# Substitutions in a minibinder against a Micrococcaceae tail assembly chaperone

The target is a tail assembly chaperone from Micrococcaceae.

Target sequence: MARAAAPKPKYLVVENVLKCQTPNGELSLPLTVKFGTVRKLMGGEEKTQFEEFEFFMSKIFSAANNKALDELDTADAAEILTEYSQALAARMSVSMGKSVGSADSSENTEGQ

Starting binder sequence: SEVRRKAEALYERAKRVAKKSPRAQRAYERIEEYYRQFERAVEEAESEEEAEIILEIMYFLLAFQLMFLKLLVFVDAQNNNN

Predicted complex (target, then binder):
């Protein structure tokens, strides 16, 4: 029985994956985004917010992950996606910051 | 540069959106920290090409974060509605 004995944090980054504890179980969202995907979002035709959302979700997350998100309450999904965007930004800023930029603020407590 | 101006505009918009709910404000505090880290990385870039790549990534992340920040505010507004 894993239920009571595993006080997992609600959000935890493990091996380039954001693990989210949800009412429907654990959701694992990949934090690896190909640069080609970034360029496609930056370039090309102007998109509505809905089109950008659909494009991102379809390119970044698997069909199973998208289904799991679709089955969550909207408030839970919004929180998860916000946390995901911040985890992604943290990871990319470390990648870009070289040795110095990885330092202090982004290593704050992970007690969430 | 044009990408820099676009990124600055998105940053200012995220700041305004964040004022609309406490959860959005807390999310914005982390967005601000990453924005400063990217600004520093742009200043420390060894070439204009490197700086432009960093700016493109910064713009992408801001656009992405703003989208979900707006969603968060929308949800909080619904909870405030009796």
């Amino acid at each position: 029985m894993a239920r009571a004995a595993a006080p997992k944090p609600k959000y935890l980054v493990v091996e380039n994956v954001l693990k989210c504890q949800t009412p429907n179980g654990e959701l694992s969202l990949p934090l690896t985004v190909k640069f080609g995907t970034v360029r496609k979002l930056m370039g090309g035709e102007e998109k509505t917010q809905f089109e950008e959302f659909e494009f991102f979700m379809s390119k970044i997350f698997s069909a199973a992950n998208n289904k799991a998100l679709d089955e969550l309450d909207t408030a839970d999904a919004a929180e998860i996606l916000t946390e995901y965007s911040q985890a992604l930004a943290a990871r990319m800023s470390v990648s870009m910051g070289k040795s110095v930029g990885s330092a202090d603020s982004s290593e704050n407590t992970e007690g969430q | 540069s044009e990408v820099r101006r676009k990124a600055e505009a998105l940053y200012e918009r995220a700041k305004r959106v964040a004022k609309k709910s406490p959860r959005a404000q807390r999310a914005y505090e982390r967005i601000e920290e990453y924005y400063r880290q990217f600004e520093r990385a742009v200043e420390e870039a060894e070439s204009e090409e490197e700086a432009e790549i960093i700016l493109e990534i910064m713009y992408f992340l801001l656009a992405f974060q703003l989208m979900f920040l707006k969603l968060l505010v929308f949800v909080d507004a619904q909870n405030n509605n009796n």

All structures and binding effects described here, however plausible, are computed predictions rather than measurements.

## Q65R

Binder Q65, in helix 3, rests against target S85. The bottom line on Q65R is poorer predicted binding, and the starting design remains the parent sequence. The mutant cannot be placed reliably on the target, so its contacts offer no explanation.

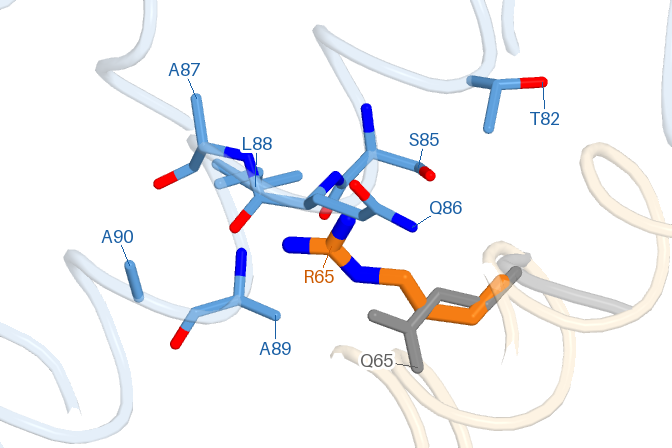
Q65R is overlaid on the parent's pose near target S85, Q86 and A89, with the old side chain gray, the new one orange and target residues blue. In every panel, a dashed line is a polar contact in that particular model; the discussion ignores those that don't recur across predictions.

## Q37I

Binder Q37, in helix 2, touches and hydrogen-bonds to target S93. With Q37I in place, the binder is predicted to bind better, and this becomes the parent sequence. Isoleucine stays against S93 without the hydrogen bond, suggesting that nonpolar contact suffices here. Shifts elsewhere may contribute, as binder F68 reaches target M57 and binder V3 reaches target M42.

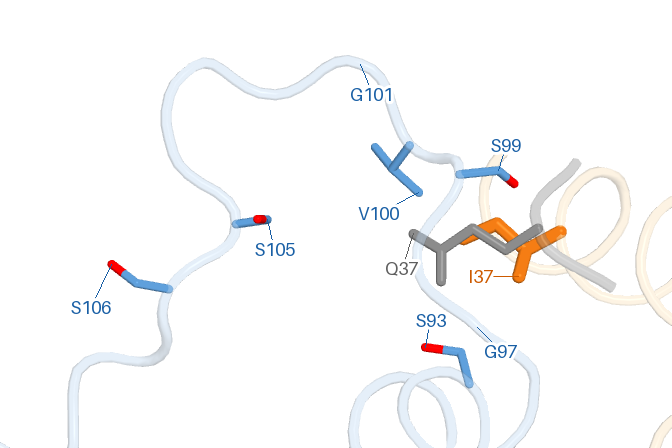
Q37I is shown with target S93, G97 and V100.

## L61F

Binder L61, in helix 3, sits against target L88, A89 and M92. The L61F mutant is expected to bind far more weakly than the parent sequence and is dropped. No dependable model of the complex emerges, though a phenyl ring may be too bulky for this site.

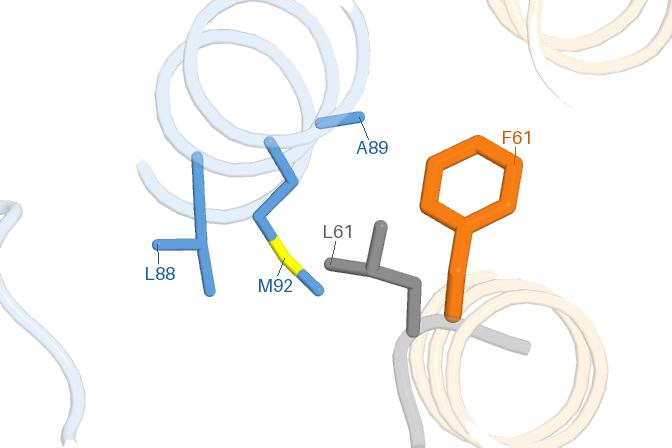
L61F is shown with target L88, A89 and M92.

## F64L

Binder F64, in helix 3, contacts target F56, Y84, S85 and L88. Against the target, the F64L form is predicted to perform far better than the parent sequence, which it replaces. Leucine keeps F56 and S85 while trading Y84 and L88 for target I60. The smaller, more flexible side chain probably lets the helix settle more comfortably on this hydrophobic surface.

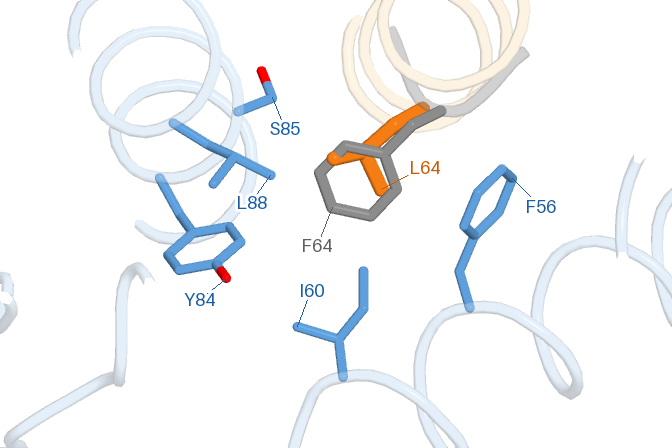
F64L is shown with target F56, I60, Y84, S85 and L88.

## L64I

Binder L64 now touches target F56, I60 and S85. Were the binder to take on L64I, the predicted result would be weaker binding, so leucine stays. Isoleucine retains only F56. Since these side chains are isomers, shape is the likely cause: branching next to the backbone seems to deny isoleucine the fit that leucine achieves.

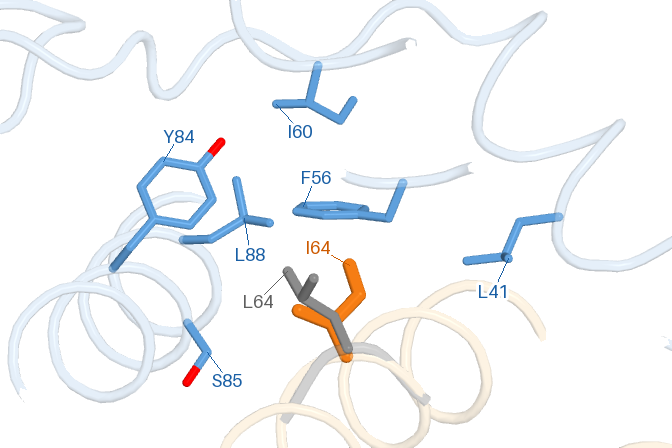
L64I is shown with target F56, I60 and S85.

## A27S and M67S

This mutant combines A27S in helix 2 with M67S in helix 3. Binder A27 has a backbone hydrogen bond with target Q86, while binder M67 lies against target E52 and F53. The net result is improved predicted binding, and both substitutions enter the parent sequence.

S27 adds a side-chain hydrogen bond to Q86, and S67 touches target F56. Nearby, binder F68 gains target F56 and binder L71 gains target F53. Removing methionine's bulk may let these neighbors approach the aromatic patch, but this mutant alone cannot apportion the credit.

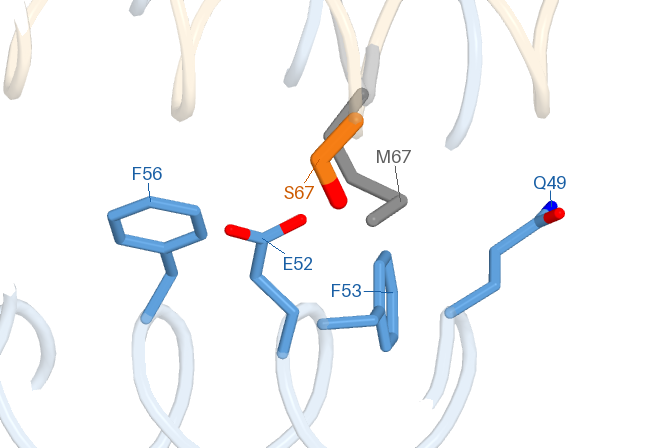
M67S is shown with target Q49, E52, F53 and F56.

## Q65R in a new background

Binder Q65 still touches target S85 and now also hydrogen-bonds to target Q86. With Q65R in place, modelled binding is worse, and glutamine is retained. Arginine lies against both residues without the hydrogen bond. Binder S27 also loses its bonds to Q86, and binder R30 its salt bridge to target E83, so the long, charged side chain appears to unsettle this polar network.

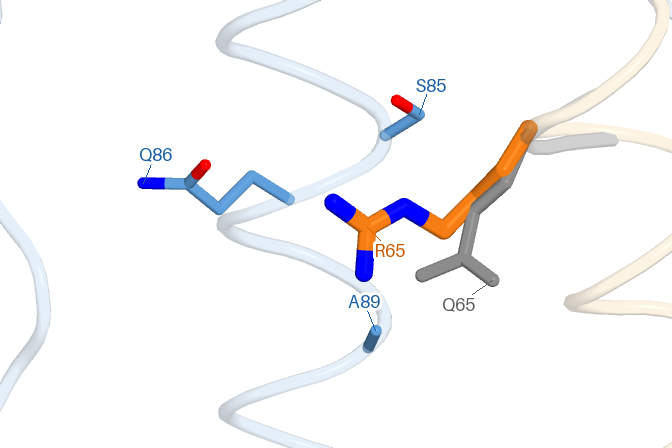
Q65R is shown with target S85, Q86 and A89.

## S27A

Binder S27 engages target Q86 through backbone and side-chain hydrogen bonds. The S27A mutant is expected to bind on a par with the parent sequence, which keeps serine. Alanine preserves only the backbone bond. The hydroxyl therefore seems dispensable, which points to M67S as the main source of the paired substitutions' gain.

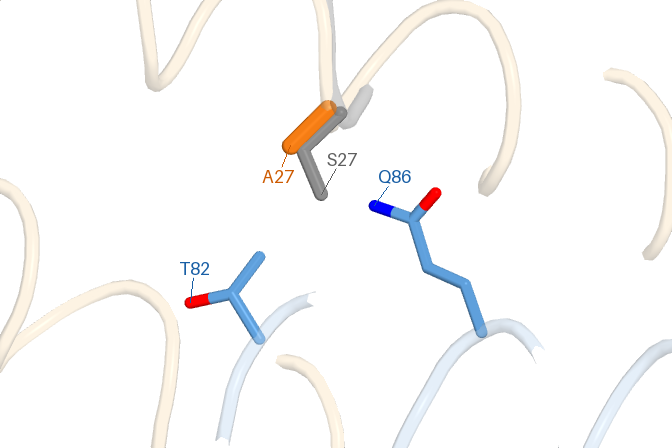
S27A is shown with target T82 and Q86.

## I53F

Binder I53, early in helix 3, leans on target F35. The I53F form is predicted to perform about as well as the parent sequence and is not adopted. Phenylalanine meets the same partner, and pairing the aromatic rings apparently adds little.

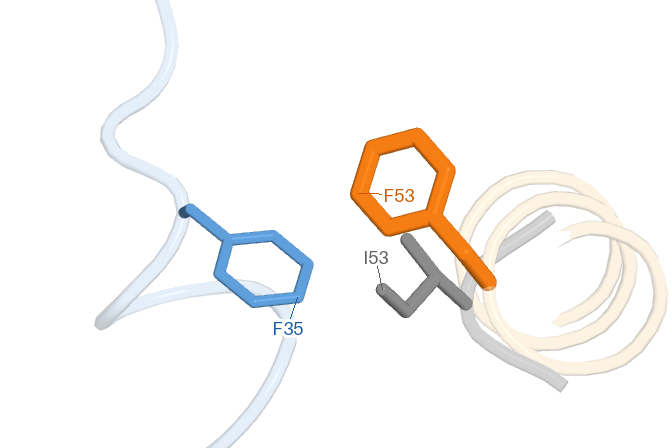
I53F is shown with target F35.

## L61F in a new background

Binder L61 still contacts target L88, A89 and M92, now in a parent carrying S27, L64 and S67. Were this binder to take on L61F, predicted binding would fall, so leucine remains. This time the ring can be placed, and it reaches the same partners. The contacts do not explain the loss, although crowding would fit the results in both backgrounds.

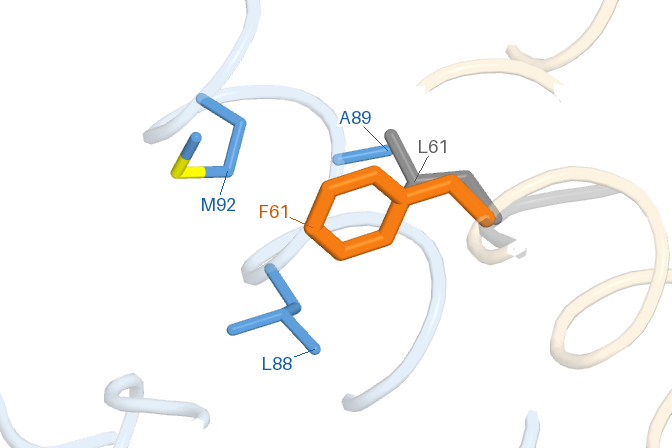
L61F is shown beside target L88, A89 and M92.

## E56Q

Binder E56, in helix 3, lies against target M42. The verdict on E56Q is that predicted binding is essentially unaffected, and the parent sequence stands. Glutamine keeps the contact, which suggests that it does not depend on a negative charge.

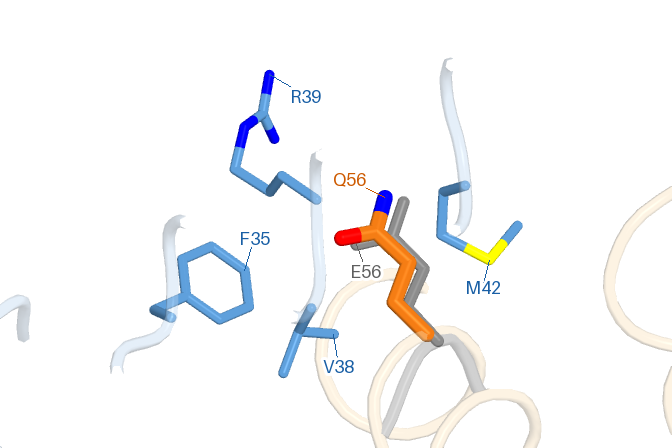
E56Q is shown with target F35, V38, R39 and M42.

## F60V

Binder F60, in helix 3, nestles among target V33, T37, V38, L41 and F56. With F60V in place, the binder is predicted to bind far worse, and phenylalanine is kept. Valine touches target V38, L41 and M42 but no longer reaches V33, T37 or F56, probably leaving a largely hydrophobic pocket underfilled. The distant salt bridge between binder R30 and target E83 also disappears, hinting at a wider shift.

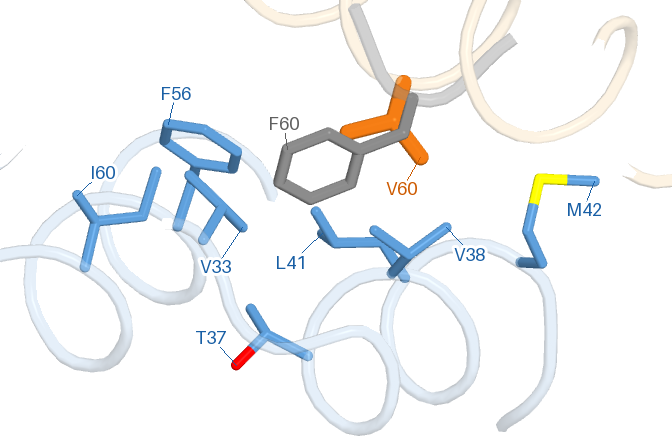
F60V is shown with target V33, T37, V38, L41, M42 and F56.

## L61V

L61V shortens the binder side chain that meets target L88, A89 and M92. The mutant is expected to bind much like the parent sequence and is not carried forward. Valine gives up L88 but holds A89 and M92. Taken with L61F, this suggests that the site accepts a smaller side chain more readily than a larger one.

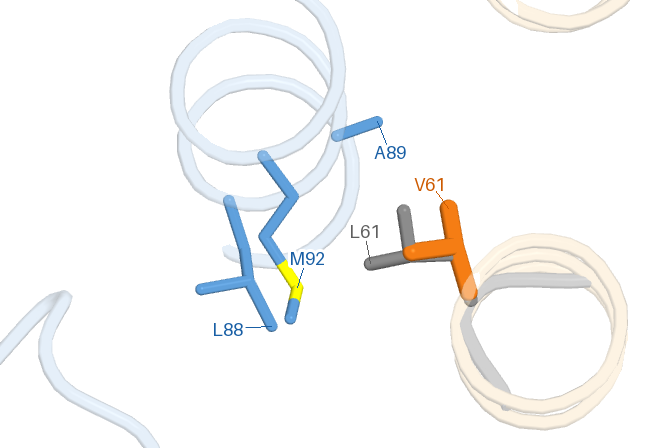
L61V is shown with target L88, A89 and M92.

## F68Y

Binder F68, in helix 3, contacts target F53, F56, M57 and L81 and has a backbone hydrogen bond with target T82. In the predictions, the F68Y form performs on a par with the parent sequence, which is unchanged. Tyrosine keeps F53, M57 and L81 but loses F56 and the bond to T82. The shared aromatic ring plausibly supplies most of what matters.

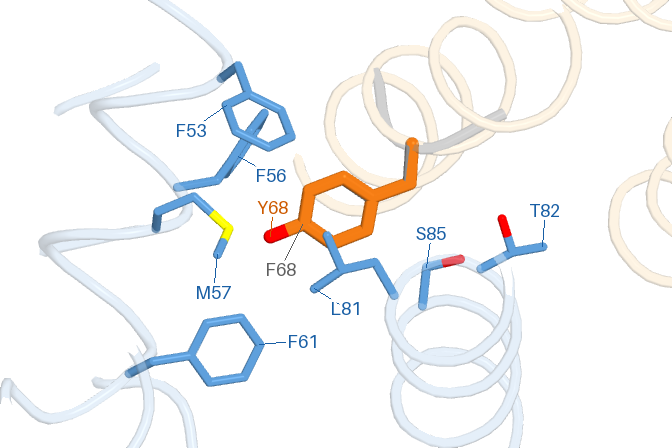
F68Y is shown with target F53, F56, M57, L81 and T82.

## I53R

I53R introduces a charge where binder I53 touches target F35. Were the binder to adopt it, no appreciable change in binding would be expected, and isoleucine stays. Arginine forms no lasting contact with the target. As with I53F, the inference is that this position contributes little.

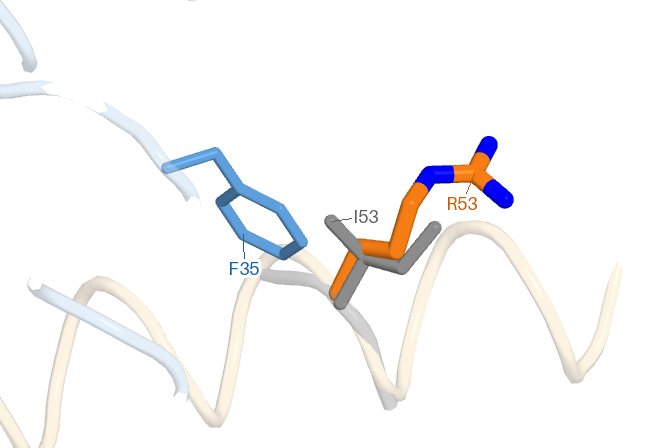
I53R is shown with target F35.

## F38L

Binder F38, in helix 2, covers target M92, S93 and M96. The bottom line on F38L is about the same predicted binding, so the parent sequence is retained. Leucine loses M92 but keeps S93 and M96, and a medium-sized hydrophobic side chain seems sufficient.

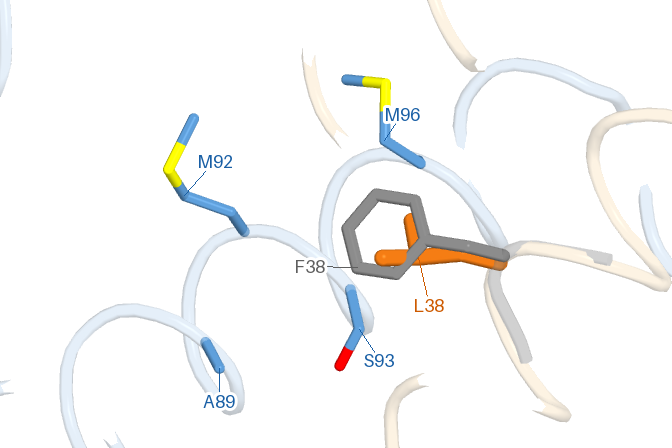
F38L is shown with target A89, M92, S93 and M96.

## The design with A27S, Q37I, F64L and M67S

The best design overall carries these four substitutions. It is predicted to bind far better than the starting design, and its interface is modelled with confidence.

Final binder sequence: SEVRRKAEALYERAKRVAKKSPRAQRSYERIEEYYRIFERAVEEAESEEEAEIILEIMYFLLALQLSFLKLLVFVDAQNNNN

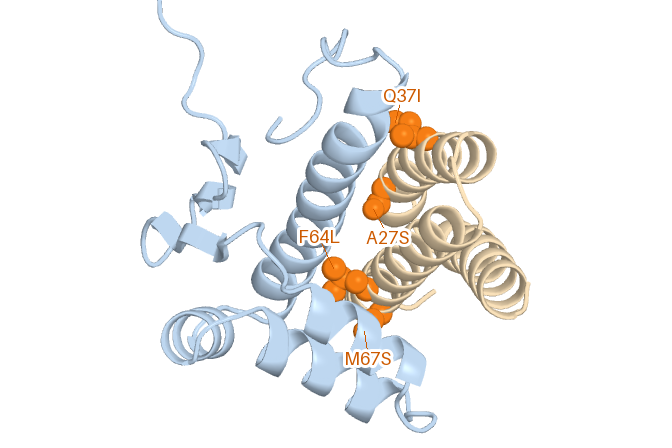
The final complex is shown with the target pale blue, the binder pale orange and the side chains changed by A27S, Q37I, F64L and M67S as orange spheres.

## What this target wants from a binder

The predictions favor a hydrophobic face on binder helix 3, with each side chain sized to its site. Position 60 does best with a large ring reaching target V33, L41 and F56. Position 64 prefers leucine against target F56, I60 and S85, and position 61 takes leucine or valine against target A89 and M92. A small serine appears to suit position 67, beside either phenylalanine or tyrosine at 68.

Around target Q86 and E83, the models favor a polar network involving binder Q65, R30 and the backbone hydrogen bond at position 27. Against target S93, isoleucine is preferred to glutamine at binder position 37. Binder positions 27, 38, 53 and 56 tolerate the alternatives tried.

The binder substitutions predicted to be worth avoiding are a shrinkage to valine at 60, phenylalanine at 61, phenylalanine or isoleucine at 64, and arginine at 65.